User: The target is a stress-response A/B barrel domain-containing protein from Microbacteriaceae: MAVRHIVSWKMNGETAEVRAHQATEIAEALRALPATVPGILALDVHLNELNAEANWDLVLVSDHADQAALDVYATHPDHLEVVALVKERSAGRAGVDFEV

The starting binder is an antibody Fv: VH: DVQLQESGPSLVKPSQTLSLTCSVTGDSIKGSAMSWIRKFPGNRLEYMGYVIYRGKTKYNPSLKSRISITRDTSKNQYYLDLNSVTTEDTATYYCANPNLEYWGQGTLVTVSA VL: DIVLTQSPATLSVTPGNSVSLSCRASQSISSNLHWYQQKSHESPRLLIKATSYLESGIPSRFSGSGSGTDFTLSINSVETEDFGMYFCQQDESKIRTFGGGTKLEIK

The predicted pose of the binder on its target:
Amino acid sequence: MAVRHIVSWKMNGETAEVRAHQATEIAEALRALPATVPGILALDVHLNELNAEANWDLVLVSDHADQAALDVYATHPDHLEVVALVKERSAGRAGVDFEV
Amino acid sequence: DVQLQESGPSLVKPSQTLSLTCSVTGDSIKGSAMSWIRKFPGNRLEYMGYVIYRGKTKYNPSLKSRISITRDTSKNQYYLDLNSVTTEDTATYYCANPNLEYWGQGTLVTVSA
Amino acid sequence: DIVLTQSPATLSVTPGNSVSLSCRASQSISSNLHWYQQKSHESPRLLIKATSYLESGIPSRFSGSGSGTDFTLSINSVETEDFGMYFCQQDESKIRTFGGGTKLEIK
């Protein structure tokens, strides 16, 4: 069963403009991962476009062949570099994984 | 929907630099990464390399220092430069997104005196 | 470099019959093997990701199997639009490699 991995982040910038820049930087780093991390079936990143006062700043939606493939993604050195970028810029993370 | 289109000269003389552009239209979110691939006469495909976030690159060792892949994210364009070409560089050149799902139409480049 | 060897180089088949195409890797690539179709004057078209995951819009007569070093693309009941070149591609390494291709042609 394929696994869908969904993660939303809230950026920690002091202004909406800084948070938008942070989200864009993270989105660019995430979108590069299919070029360097094997086993990603699909990966999409969306910046929040509406309802900014209520909503978080971006979402990742990725599909993986199974839990083992998701573990490879999660521990891959190139993904860990993105984790480090997120850690410096994030005020919150929420994740949901489910079989599809 | 994302569309990729290669453009550049169809004929290049030996020893010159082959320069191609890949333009991205439709969904502009692909500005972070791109790959270049070429197909030789006889149907052999060769992955040339990529450019990703912050302009980081990785190139096929077979191309060594002859290759340069760059990007201009403000124009949604990616560029391939291949220096010191020979007739062996005659091929159809493609750009493609990072997981090679979407390919451009390809552009045939002939290297001939 | 990870070398992918495709066999046979050419397959002749009558429409309606089934075929299998082989791709062998020089070292284990887990399930990181992808299949492409390329018809004359067209760009490669992704058929199958990660050994067995059919790309959206690809007919269910296509399927993939294998792991490690040995992989197979199967086409059940070949149709006339299926003739063309088939390539395997691995992305276990950052510098992707492709197999030499199998030409599927009408018998």
């Amino acid at each position: 069963m394929a696994v869908r991995h969904i993660v939303s982040w809230k950026m920690n910038g002091e202004t909406a403009e800084v948070r938008a820049h942070q989200a864009t930087e993270i989105a660019e780093a995430l979108r590069a991962l299919p070029a360097t991390v094997p086993g990603i079936l699909a990966l999409d990143v969306h910046l929040n476009e509406l309802n900014a006062e209520a909503n978080w700043d971006l979402v990742l939606v990725s599909d993986h062949a199974d839990q083992a493939a998701l573990d490879v993604y999660a521990t891959h050195p190139d993904h860990l570099e993105v984790v480090a970028l997120v850690k410096e810029r994030s005020a919150g993370r929420a994740g949901v994984d489910f079989e599809v | 929907d994302v569309q990729l289109q290669e453009s550049g000269p169809s004929l290049v003389k030996p020893s010159q630099t082959l320069s191609l552009t890949c333009s991205v239209t439709g969904d502009s979110i692909k500005g972070s990464a791109m790959s270049w691939i070429r197909k030789f006469p006889g149907n052999r495909l060769e992955y040339m390399g990529y450019v990703i976030y912050r302009g980081k690159t990785k190139y096929n060792p077979s191309l060594k220092s002859r290759i340069s892949i760059t990007r201009d994210t403000s124009k949604n364009q990616y560029y391939l430069d291949l220096n010191s070409v020979t007739t062996e560089d005659t091929a159809t050149y493609y750009c493609a997104n990072p997981n090679l799902e979407y390919w451009g139409q390809g552009t045939l480049v002939t290297v001939s005196a | 470099d990870i070398v992918l060897t495709q066999s046979p180089a050419t397959l002749s088949v009558t429409p309606g019959n089934s075929v299998s195409l082989s791709c062998r890797a020089s070292q284990s690539i887990s399930s990181n093997l992808h299949w492409y179709q390329q018809k004359s004057h067209e760009s490669p078209r992704l058929l199958i990701k990660a050994t067995s995951y059919l790309e959206s819009g690809i007919p269910s007569r296509f399927s993939g199997s294998g792991s490690g070093t040995d992989f197979t693309l199967s086409i059940n009941s070949v149709e006339t639009e299926d003739f063309g070149m088939y390539f395997c591609q691995q992305d276990e390494s950052k510098i992707r490699t492709f197999g030499g291709g199998t030409k599927l042609e009408i018998k």

Where does it sit?

Advisor: All structures and binding changes here come from computation, not measurement. HC and LC mark the antibody's heavy and light chains, each numbered sequentially; residues without a chain label are the target's.

The site runs from the helix bearing E28 and A32, through P34, A35 and T36, to L41. CDR-H1 and CDR-H2 cover that helix, and CDR-H2 also reaches a second one carrying E81 and L85. HC P98 rests against P34 and A35, while LC N32, LC K49 and LC R96 hydrogen-bond to the target's backbone.

User: Is HC I52H with LC D91Y/K94L favourable or unfavourable for binding?

Advisor: Strongly unfavourable, by prediction. Originally, HC I52 in CDR-H2 lies against A32. In CDR-L3, LC D91 grazes P38, and LC K94 meets T36 and forms a salt bridge with D78. The variant cannot be placed reliably, so its contacts cannot show which mutation is responsible. The starting design remains the incumbent, the best so far, on which the next round builds.

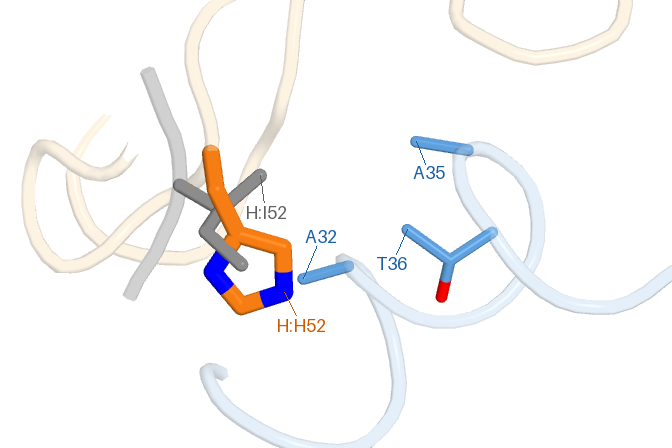
HC I52H beside A32, A35 and T36, with the old side chain gray, the new one orange and target residues blue. These views use one predicted model apiece and draw its polar contacts as dashes; some don't hold up in repeat predictions, and the text doesn't count them.

User: Would HC Y50G count as affinity-maturing?

Advisor: No, it erodes predicted affinity. This CDR-H2 tyrosine leans on T36, which glycine cannot reach, and LC K94 also loses T36 and D78. The ring probably both covers the threonine and supports neighbouring contacts.

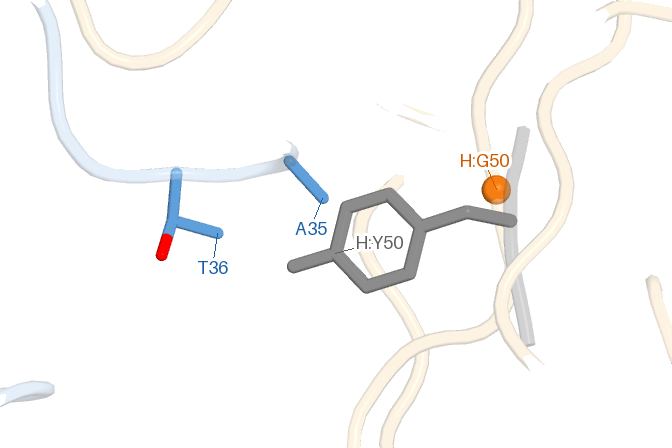
HC Y50G near A35 and T36.

User: If we introduce LC D91H, should the binder improve?

Advisor: Yes, a large improvement is expected. Where aspartate only skims P38, histidine hydrogen-bonds to the backbone of A35. Elsewhere, framework HC R71 gains a salt bridge with E28, and HC Y53 leaves L85. Histidine can donate a hydrogen bond to a backbone carbonyl, which a charged aspartate cannot, and that plausibly explains the gain. This becomes the incumbent.

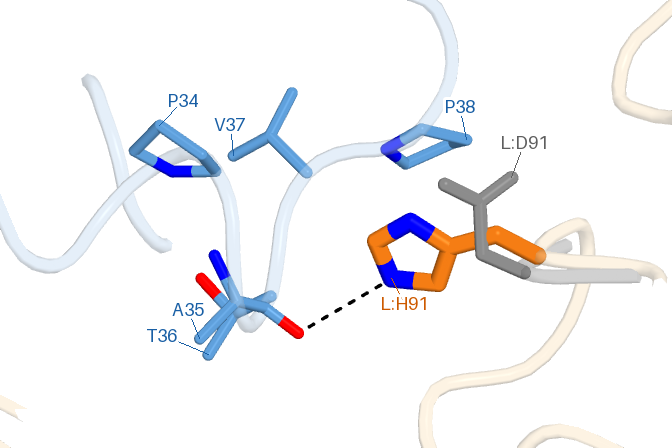
LC D91H along the stretch from P34 to P38.

User: Is HC I52Y/Y53M with LC Y53W favourable?

Advisor: It is predicted to be very unfavourable. HC Y53, in CDR-H2, lies over E28 and A29 and hydrogen-bonds to E81, whereas methionine finds no lasting partner. HC Y52 still meets A32. In CDR-L2, LC W53 keeps A2, L41 and A65 but lacks the tyrosine's hydrogen bond to the A65 backbone. Either loss could matter, and this round does not separate them.

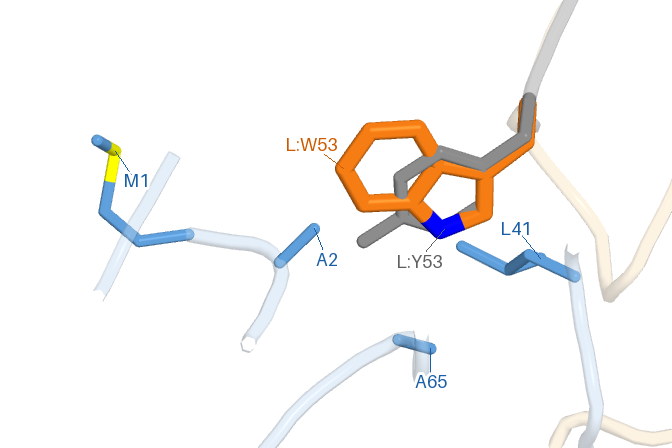
LC Y53W among M1, A2, L41 and A65.

User: Does HC Y53K mature affinity?

Advisor: No, modelled affinity falls. Lysine forms a salt bridge with E28 but gives up A29 and the hydrogen bond to E81, while HC R71 loses its own pairing with E28. Swapping one partner of E28 for another apparently does not pay for removing the ring.

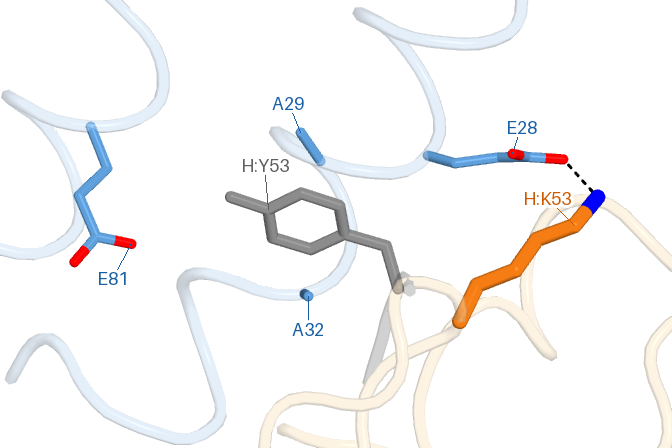
HC Y53K with E28, A29, A32 and E81.

User: Should we expect an improvement from HC I52R?

Advisor: No, expect a steep decline. Arginine keeps the contact with A32 and adds salt bridges to D78 and E81, but LC K94 loses D78 and T36. The position seems to suit a compact hydrophobic residue; a long charged one may be costly to bury and may compete with LC K94.

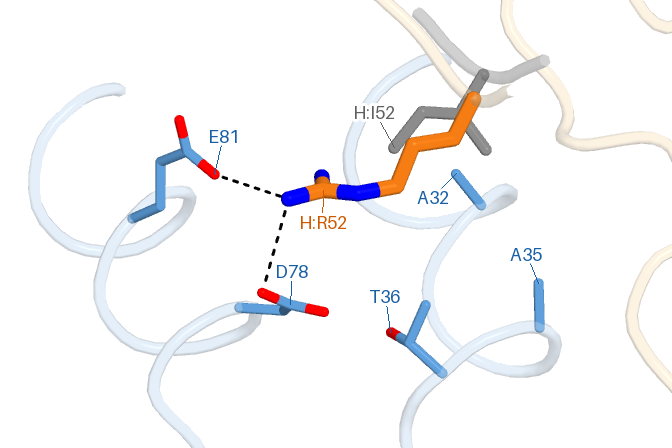
HC I52R near A32, T36, D78 and E81.

User: Which way does HC R54E with LC H91F move binding?

Advisor: The prediction is strongly unfavourable. In the incumbent, HC R54 of CDR-H2 pairs with E25, though it lies near the similarly charged R89, and LC H91 bonds to the A35 backbone. Glutamate reverses that charge, and phenylalanine cannot donate that bond. These are only possible causes, since no dependable complex emerges for the variant.

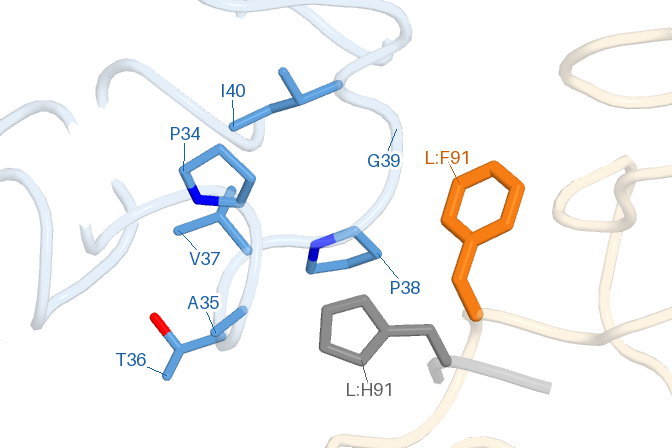
LC H91F beside the stretch from P34 to I40.

User: Is HC E101R an affinity-maturing mutation?

Advisor: No, computed affinity drops. This CDR-H3 glutamate only brushes L41, and arginine holds on to nothing. The cost may be indirect, as the salt bridges from HC R71 to E28 and from LC K94 to D78 both disappear.

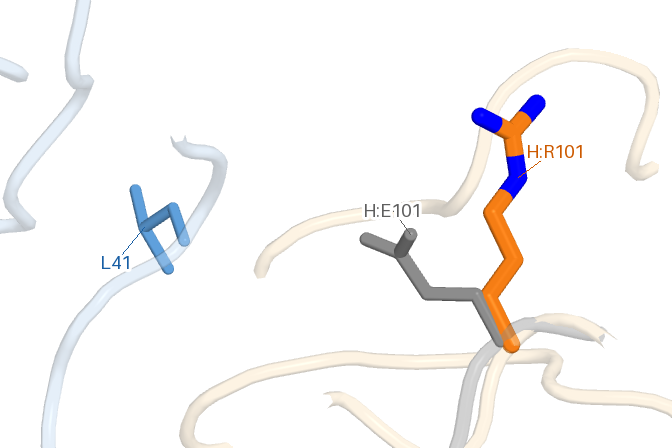
HC E101R near L41.

User: Would HC Y53W/N99L improve the binder?

Advisor: Yes, improvement is expected. Tryptophan loses the hydrogen bond to E81 but spreads across E28, A29, E81 and L85, spanning both helices. In CDR-H3, leucine keeps P34 while giving up asparagine's bond to the I40 backbone. HC R54 also parts from E25. Broader nonpolar contact may outweigh these polar losses, though neither mutation can be credited alone. Both join the incumbent.

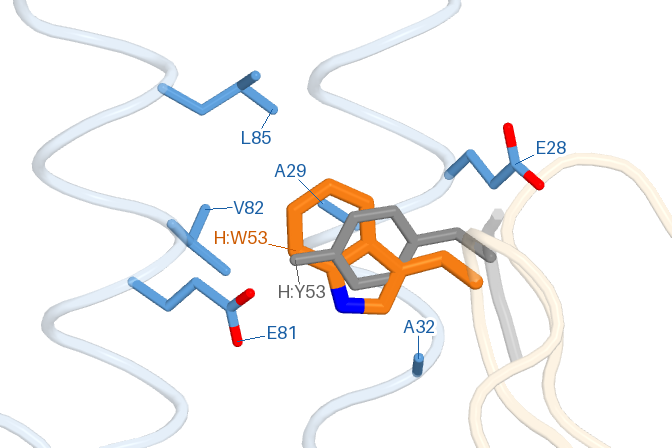
HC Y53W with E28, A29, E81, V82 and L85.

User: Is HC A33V/Y50F/L99I favourable or unfavourable?

Advisor: Unfavourable, as modelled. HC V33 in CDR-H1 still meets A32, and HC F50 still meets T36, but HC I99 only skims P34, I40 and L41, where leucine sat against P34. HC W53 also loses E81, and HC R71 loses E28. Branching close to the backbone may fit poorly at HC 33 or HC 99, although the missing tyrosine hydroxyl could contribute.

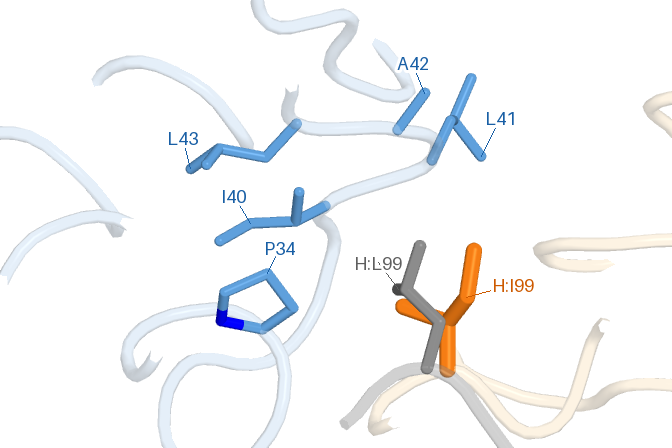
HC L99I near P34, I40 and L41.

User: Would HC R54K/P98Y mature affinity?

Advisor: No, it sharply erodes predicted affinity. HC K54 is clear of R89 but gains no partner. In CDR-H3, tyrosine retains proline's contact with P34 but not A35. HC A33 also loses A32, and LC R96 its bond to P34. A bulky replacement for the rigid proline may unsettle the centre of the site, but that mutation is not isolated.

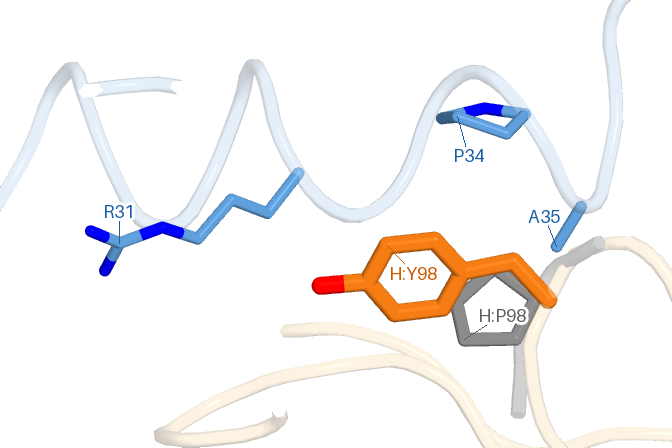
HC P98Y beside R31, P34 and A35.

User: Should HC L99I with LC E92S/R96Y give a better binder?

Advisor: No, expect a large decline. In the incumbent, HC L99 touches P34, while in CDR-L3, LC E92 grazes P38 and LC R96 hydrogen-bonds to the backbone of P34 and A35. Tyrosine is unlikely to reproduce arginine's hold, but the variant's placement is too uncertain to confirm this.

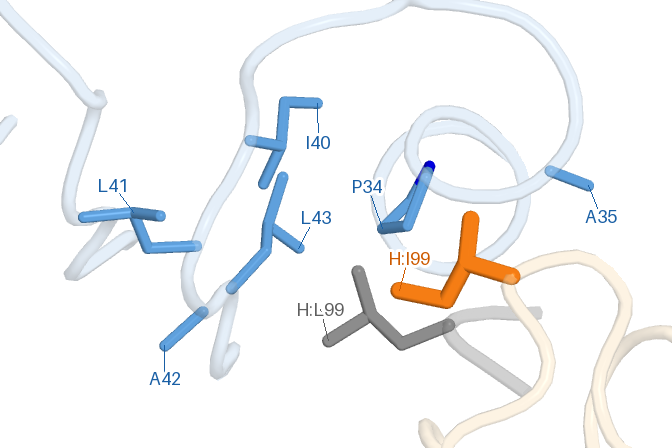
HC L99I near P34, I40 and L41, with the variant overlaid on the earlier design's pose.

User: Does HC G31D/Y50L with LC R96F favour binding?

Advisor: No, it is computed to be highly unfavourable. LC F96 loses arginine's backbone bonds, HC L50 loses T36, and each merely brushes A35. In CDR-H1, HC D31 lacks even glycine's faint contact with E28. HC K58 takes over D78 from LC K94. The losses around P34 to T36 are the likeliest cause, though their shares are unknown.

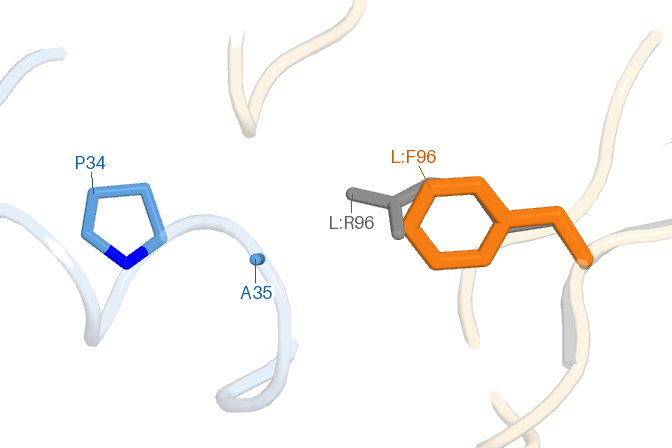
LC R96F next to P34 and A35.

User: Would HC I29S/G55N/K58G be considered affinity-maturing?

Advisor: Yes, it matures predicted affinity. HC I29 in CDR-H1 has no persistent contact in the incumbent, whereas serine's backbone hydrogen-bonds to R31. The two CDR-H2 positions hold no lasting contact before or after. Nearby, HC K30 pairs with D44, HC S32 meets E28 and HC W53 reaches V82. The loops may settle better, and all three mutations enter the incumbent with the credit unresolved.

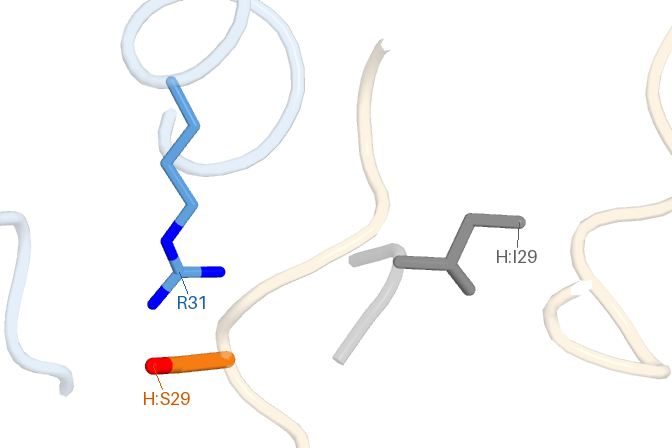
HC I29S near R31, with the old binder overlaid on the new pose.

User: If we add HC S32D, should binding improve?

Advisor: No, expect no meaningful change. This CDR-H1 aspartate keeps serine's contact with E28 and adds a salt bridge to R31, while HC W53 trades V82 for A32. Placing a carboxylate beside the acidic E28 may cancel the benefit. The incumbent keeps serine.

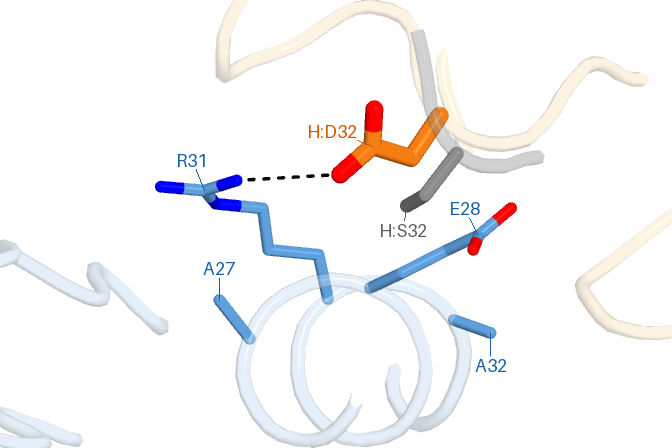
HC S32D with A27, E28, R31 and A32.

User: Is HC L99V favourable or unfavourable?

Advisor: Unfavourable, according to the prediction. Leucine now touches both P34 and I40, while valine reaches only P34, and LC R96 loses its bond to A35. Leucine's reach and shape seem to matter, which fits the earlier variants carrying isoleucine.

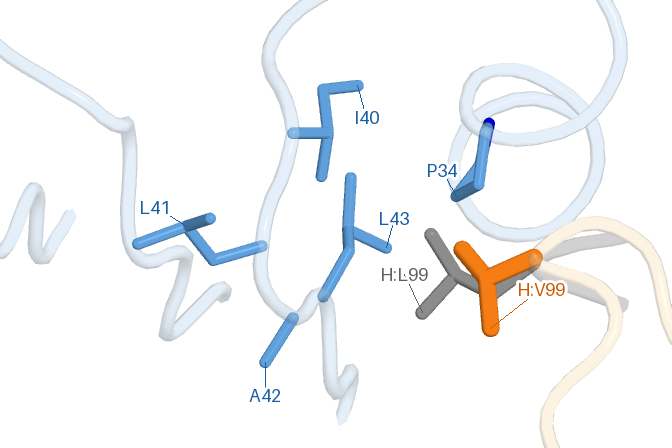
HC L99V near P34, I40 and L41.

User: Does HC S29P mature affinity?

Advisor: No, predicted affinity stays about flat. Proline rests against R31 in place of the backbone hydrogen bond, and HC K30 loses D44. Those polar contacts appear replaceable, and the incumbent is unchanged.

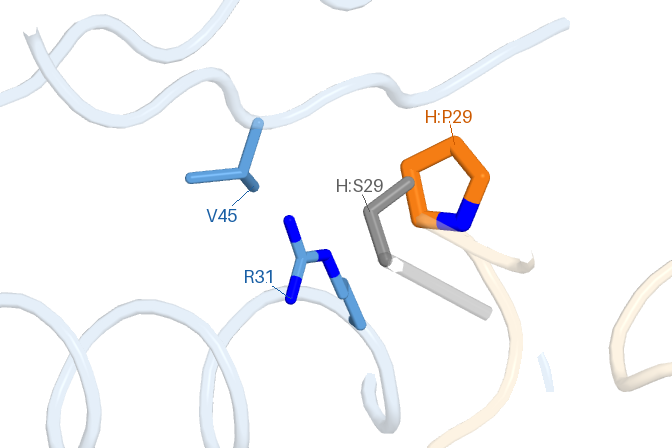
HC S29P beside R31 and V45.

User: Should HC S29W/W53L with LC E92W improve the binder?

Advisor: No, a decline is expected. LC W92 makes fuller contact with P38 than glutamate does, but HC W29 loses the bond to R31, and HC L53 keeps only E28 and A29, releasing E81, V82 and L85. Other CDR-H1 contacts go too. Losing the span between the helices is a plausible contributor.

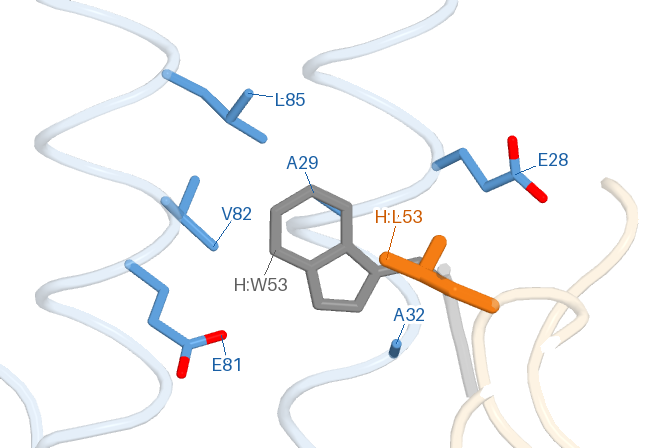
HC W53L with E28, A29, E81, V82 and L85.

User: Where does that leave the design?

Advisor: The best design carries HC I29S/Y53W/G55N/K58G/N99L and LC D91H. It is predicted to bind far better than the start, with a confidently modelled interface.

Its sequence is: VH: DVQLQESGPSLVKPSQTLSLTCSVTGDSSKGSAMSWIRKFPGNRLEYMGYVIWRNKTGYNPSLKSRISITRDTSKNQYYLDLNSVTTEDTATYYCANPLLEYWGQGTLVTVSA VL: DIVLTQSPATLSVTPGNSVSLSCRASQSISSNLHWYQQKSHESPRLLIKATSYLESGIPSRFSGSGSGTDFTLSINSVETEDFGMYFCQQHESKIRTFGGGTKLEIK

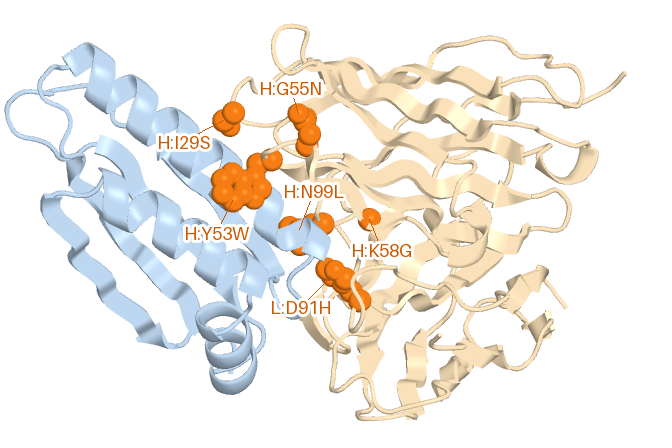
The whole final complex, with the target pale blue, the binder pale orange and side chains that differ from the start as orange spheres.

User: What does this target want from a binder?

Advisor: The predictions favour hydrogen-bond donors facing the backbone of P34 and A35: histidine at LC 91, the clearest single gain, and arginine at LC 96. Around them they favour close-fitting side chains, with HC Y50 on T36, HC I52 on A32, HC P98 on P34 and A35, and HC L99 reaching P34 and I40. A broad aromatic at HC 53 appears to suit the surface spanning the two helices. LC K94 pairing with D78 and LC Y53 against L41 and A65 also look worth keeping, though like LC R96 and HC P98 they change only in combinations.

The predictions disfavour stripping HC 50 of its side chain, shortening HC 99, and placing positive charge at HC 52, HC 53 or HC 101. Every combination with phenylalanine or tyrosine at LC 91 or LC 96 fares badly. A new salt bridge is a poor guide by itself, since those made from HC 32, HC 52 and HC 53 bring no predicted gain.